Interviewer: The target is AlpA, a DNA-binding transcriptional regulator from Micromonosporaceae: MAELPPPDELVGAQEIGKLLGTAKGRTKQLMASRTFPEPYVRLAGGGVWLKSEVMAWAAKHRRPRPGSDEDDQA

The starting minibinder has 81 residues: SNEPISEKEFKRKRPKARKLIKEIKKLAKEKGLEGSPIVPIDIVDEMQESVEGPPSSITSDDFKKAIPILELMLKAIKKQQ

Where do they meet?

Designer: The binder's second and third helices and a loop cover two target stretches, L4 to E15 and Y40 to V48. All structures and outcomes here are computed predictions, not measurements.

Interviewer: Take the binder edits E to L at position 46, A to L at 66 and L to N at 72.

Designer: E46, in helix 2, touches target L43 and G46 and hydrogen-bonds to G47's backbone. In helix 3, A66 has no steady partner and L72 meets target L4 and P7. Predicted affinity rises, making this the template for further edits. L46 lies against target L43, G45 and G46, L66 grazes L43, and N72 keeps L4. Nonpolar cover around target L43 may help, though no edit is isolated.

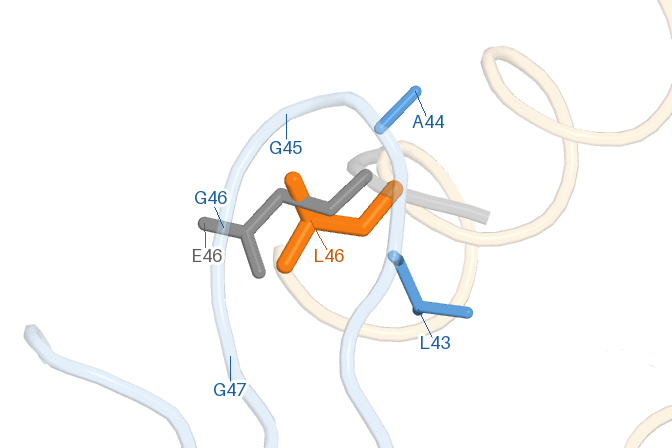
E to L at position 46, with the old side chain gray, the new orange, and target L43 to G47 blue. Here and below, any dashes link polar atoms that lie close in one sampled model; only those that persist from model to model count as bonds in the text.

Interviewer: What about D to L at position 62 and N to W at 72?

Designer: Helix 3's D62 touches target V41 and R42, bonding to the latter's backbone; N72 touches target L4. Predicted binding is far weaker, with no reliable placement. Losing that hydrogen bond or adding bulk could be responsible.

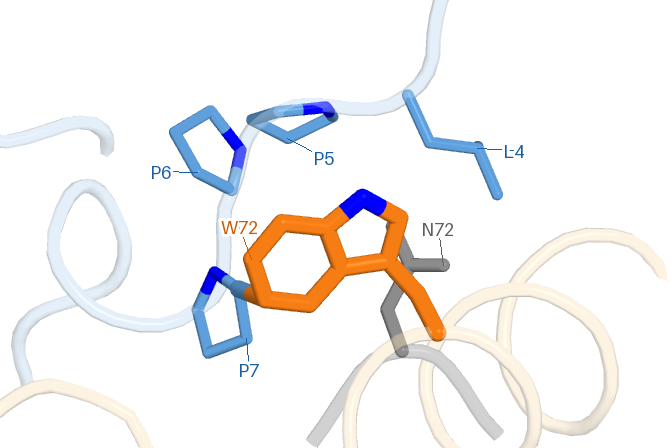
N to W at position 72, beside target L4 to P7.

Interviewer: E to H at position 49 and S to I at 57?

Designer: E49 skims target G45, and loop residue S57 skims target A44. Predicted affinity holds level, so the template stays. Both replacements reach target A44, apparently adding little.

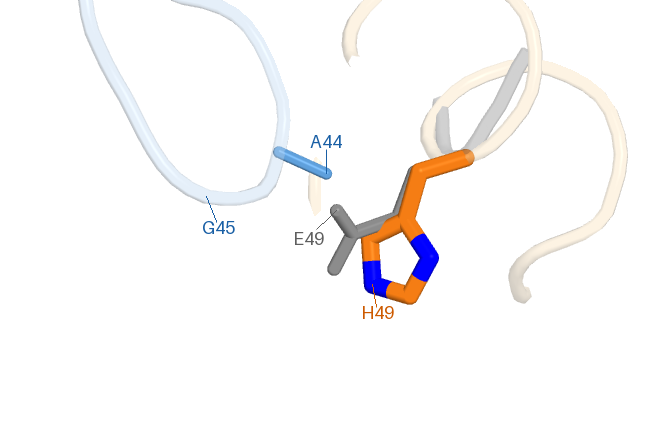
E to H at position 49, near target A44 and G45.

Interviewer: L to Y at position 46 and I to K at 69?

Designer: L46 covers target L43, G45 and G46; I69 rests on target L10. This candidate is predicted to bind far worse, and its placement is uncertain. Lysine may bury a charge on a nonpolar patch, or tyrosine may crowd the target's glycines.

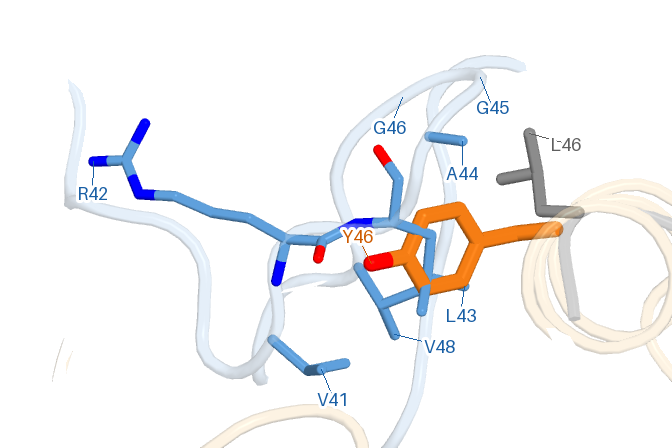
L to Y at position 46, overlaid on the template's pose, with target V41 to G46 and V48.

Interviewer: L to F at position 46, S to Q at 50 and D to Y at 62?

Designer: L46 sits by target L43, while S50 and D62 bond to the target backbone at A44 and R42. Predicted affinity falls sharply, and no dependable arrangement emerges. The larger side chains may not fit so near that backbone.

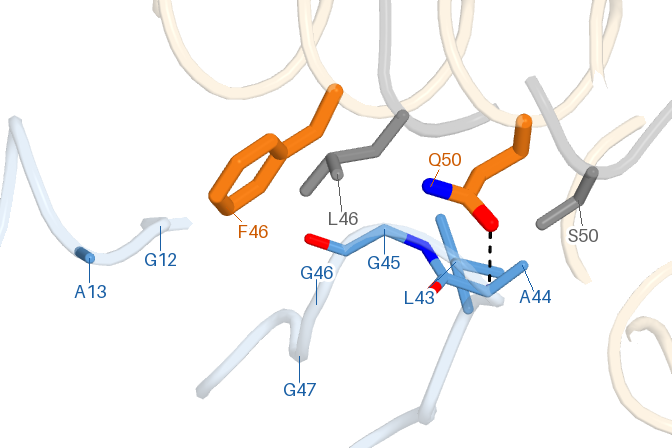
L to F at position 46 and S to Q at 50, with target G12, A13 and L43 to G47.

Interviewer: P to N at position 37, with S to V at both 50 and 57?

Designer: Loop residue P37 touches target D8; S50 bonds to target A44, which S57 grazes. Predicted binding is about the same, and the template stands. N37 keeps target D8, V50 meets target L43, and V57 meets target A44. Nonpolar contact may offset the lost bond.

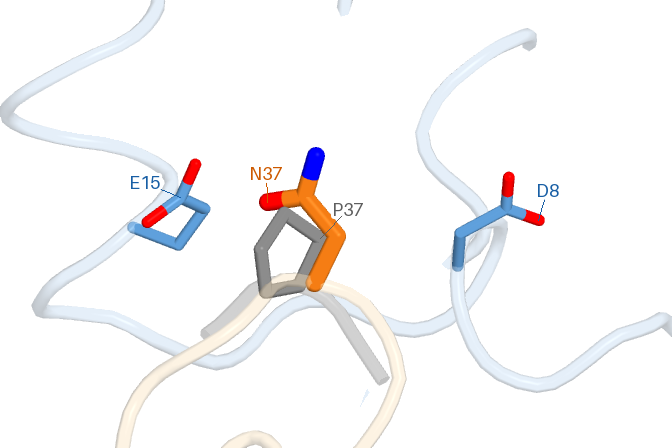
P to N at position 37, with target D8 and E15.

Interviewer: K to Y at position 65, P to W at 68 and N to F at 72?

Designer: K65 touches target Y40 and V41 and bonds to Y40's backbone; P68 and N72 touch target L4. This is a much poorer predicted binder. The rings spread over target L4 to D8, but the Y40 bond and binder P37's contact disappear. Bulk on helix 3 may shift the fit.

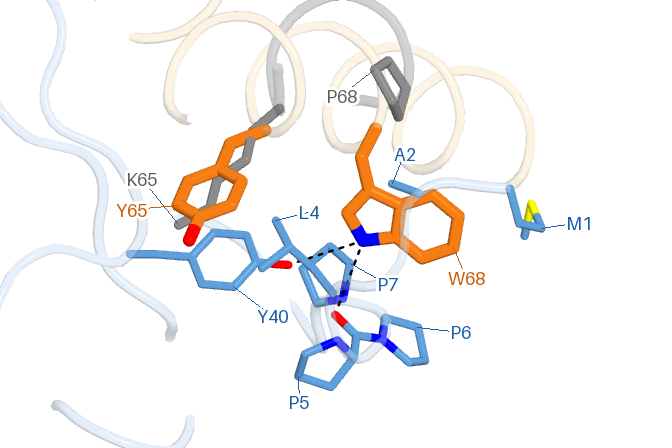
P to W at position 68 and K to Y at 65, with target L4 to P7 and Y40.

Interviewer: I to Y at position 38, I to M at 43 and S to W at 50?

Designer: I38 brushes target P7 and D8, I43 nestles among target L10, V11 and V48, and S50 bonds to target A44. The edits are predicted to diminish binding greatly. Y38 remains peripheral, M43 keeps its partners, and W50 trades the bond for target L43. Valine makes that trade without an overall penalty, so contacts alone don't explain this.

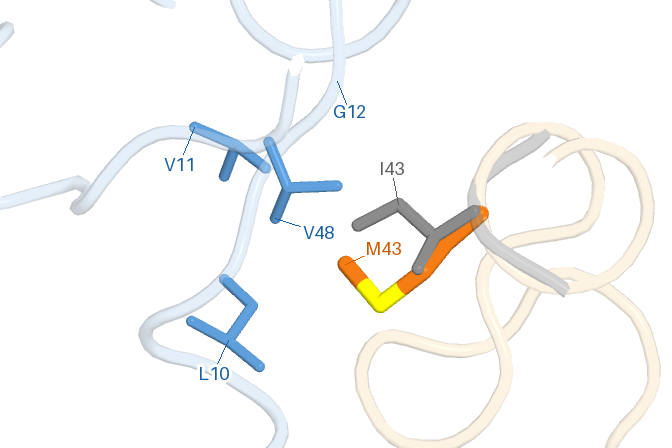
I to M at position 43, among target L10, V11, G12 and V48.

Interviewer: I to N at position 38, D to Y at 62 and I to L at 69?

Designer: I38 is peripheral, D62 bonds to target R42, and I69 touches target L10. Predicted affinity falls. Y62 keeps its neighbours without the bond, and L69 shifts to target L4, P5 and Y40. Either change could matter.

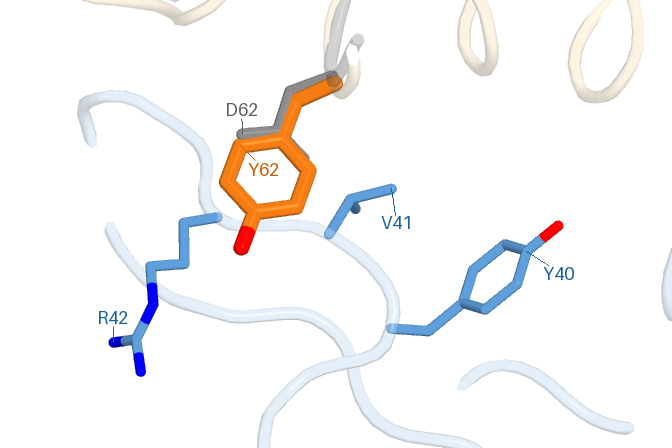
D to Y at position 62, beside target Y40, V41 and R42.

Interviewer: P to S at position 37, D to Q at 42 and M to S at 73?

Designer: P37 touches target D8, D42 skims target G12 to E15, and M73 skims target P7. Predicted affinity is essentially unchanged, as is the template. S37 keeps target D8 and the others stay marginal, suggesting a tolerant rim.

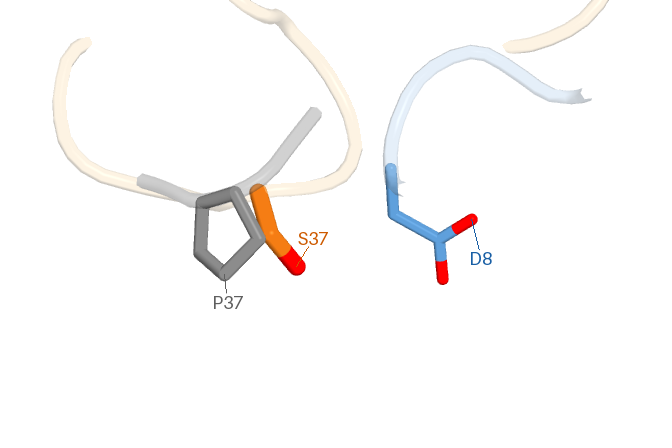
P to S at position 37, beside target D8.

Interviewer: L to M at position 46, K to F at 65 and L to D at 66?

Designer: L46 touches target L43, L66 grazes it, and K65 bonds to target Y40. Predicted binding is much weaker. M46 loses target L43, and binder positions 50, 62 and 65 lose their bonds to the target backbone, though D42 gains bonds at target A13 and Q14. The hold along the target strand probably loosens.

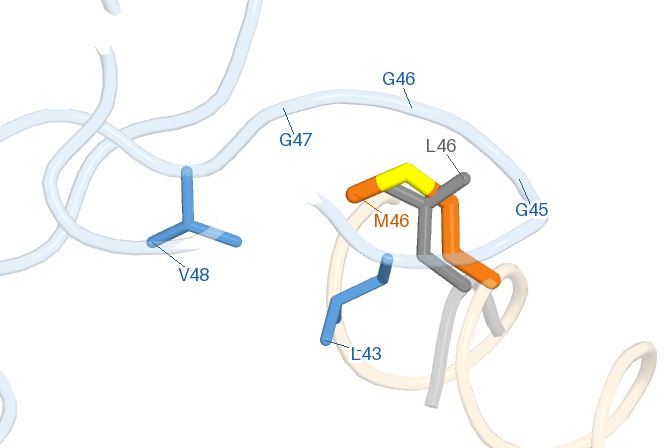
L to M at position 46, with target L43 and G45 to V48.

Interviewer: L to H at position 46 and N to I at 72?

Designer: L46 meets target L43, G45 and G46; N72 meets target L4. The candidate is predicted to bind worse. Those contacts persist and I72 adds target P7, so they offer no explanation. Histidine may be too polar here.

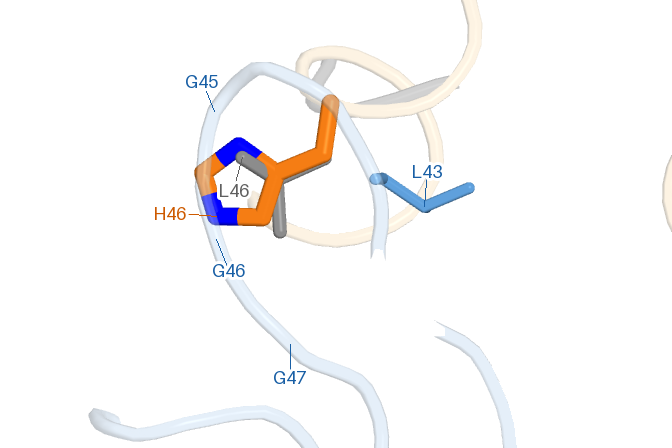
L to H at position 46, with target L43 and G45 to G47.

Interviewer: P to F at position 37, I to Y at 38 and D to R at 42?

Designer: P37 touches target D8, while I38 and D42 only brush the target. Predicted binding stays level, and the template is retained. F37 bonds backbone to backbone with target D8, and the arginine bonds to target Q14. Binder L46 loses target L43, perhaps offsetting the gains.

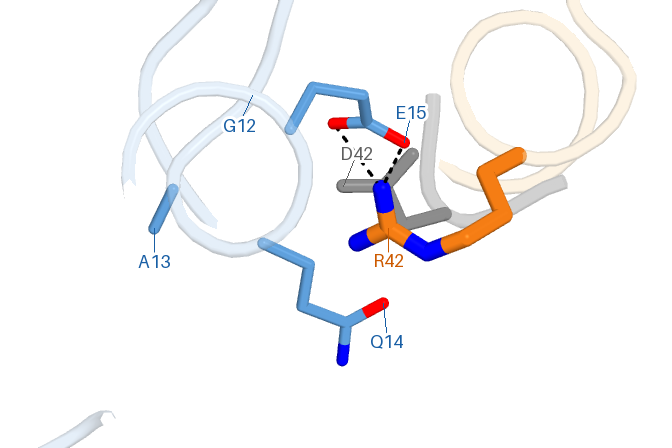
D to R at position 42, beside target G12 to E15.

Interviewer: D to N at position 42, D to G at 61 and A to V at 76?

Designer: D42 skims target G12 to E15, D61 has no steady partner, and A76 grazes target P7. The edits are predicted to boost binding and enter the template. N42 hydrogen-bonds to target E15, V76 and M73 settle against target P7, and G61 stays clear. Removing negative charge near a glutamate and covering a proline may both help.

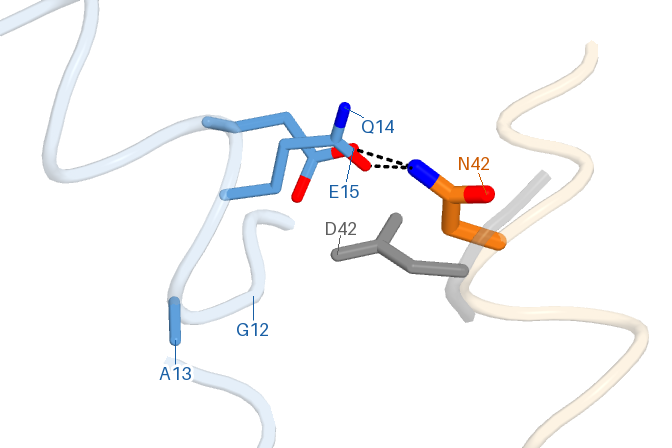
D to N at position 42, beside target G12 to E15.

Interviewer: S to E at position 57, K to A at 65 and M to F at 73?

Designer: S57 brushes target A44, K65 bonds to target Y40, and M73 touches target P7. Predicted affinity falls. E57 stays marginal and F73 adds target L10, but A65 merely grazes target V41. Losing lysine's reach and bond is a plausible cause.

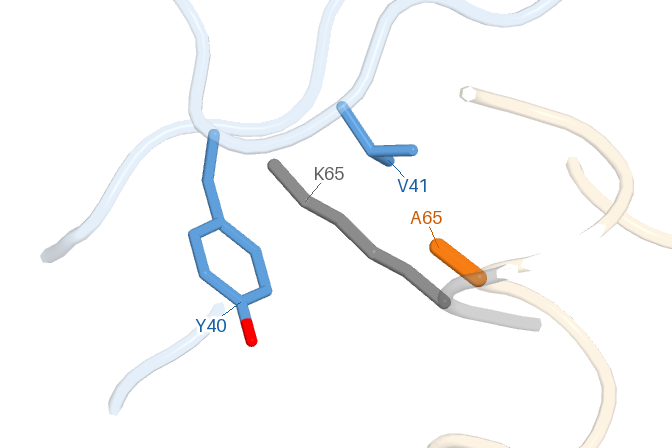
K to A at position 65, beside target Y40 and V41.

Interviewer: P to R at position 40 and P to L at 68?

Designer: Loop residue P40 touches target P7, and P68 touches target L4. This is a better predicted binder and becomes the template. R40 bonds to the target backbone at D8 and L10 and lies against E15. L68 keeps target L4, while N72 gains a bond to target P5's backbone. Arginine probably suits this acidic patch, and replacing proline may steady helix 3.

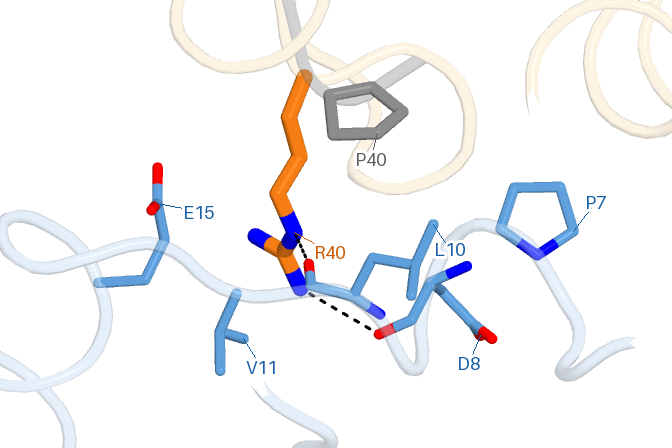
P to R at position 40, with target P7, D8, L10, V11 and E15.

Interviewer: Which design is best overall?

Designer: That one, predicted to bind far better than the start. It carries R40, N42, L46, G61, L66, L68, N72 and V76: SNEPISEKEFKRKRPKARKLIKEIKKLAKEKGLEGSPIVRINIVDLMQESVEGPPSSITSGDFKKLILILENMLKVIKKQQ

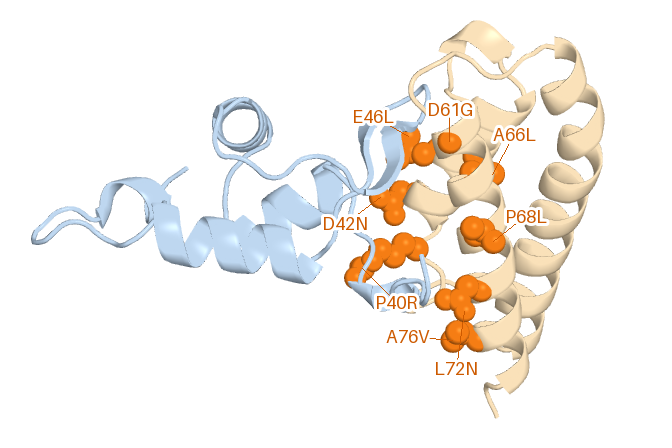
The final complex, target pale blue and binder pale orange, with side chains changed from the start as orange spheres.

Interviewer: What does this target want from a binder?

Designer: Since the edits come in groups, individual roles are inferred. The predictions favor moderately sized nonpolar side chains: I43 and I69 around target L10, L46 by target G45, L68 on target L4, and V76 on target P7. They also favor polar partners: D62 and K65 for the target strand's backbone, and R40 and N42 for the acidic region around target D8 and E15. Binder positions 37 and 57 appear tolerant. The predictions disfavor replacing L46, D62 or K65, putting charge at 66 or 69, and placing bulky residues at 50 or aromatic rings at 72.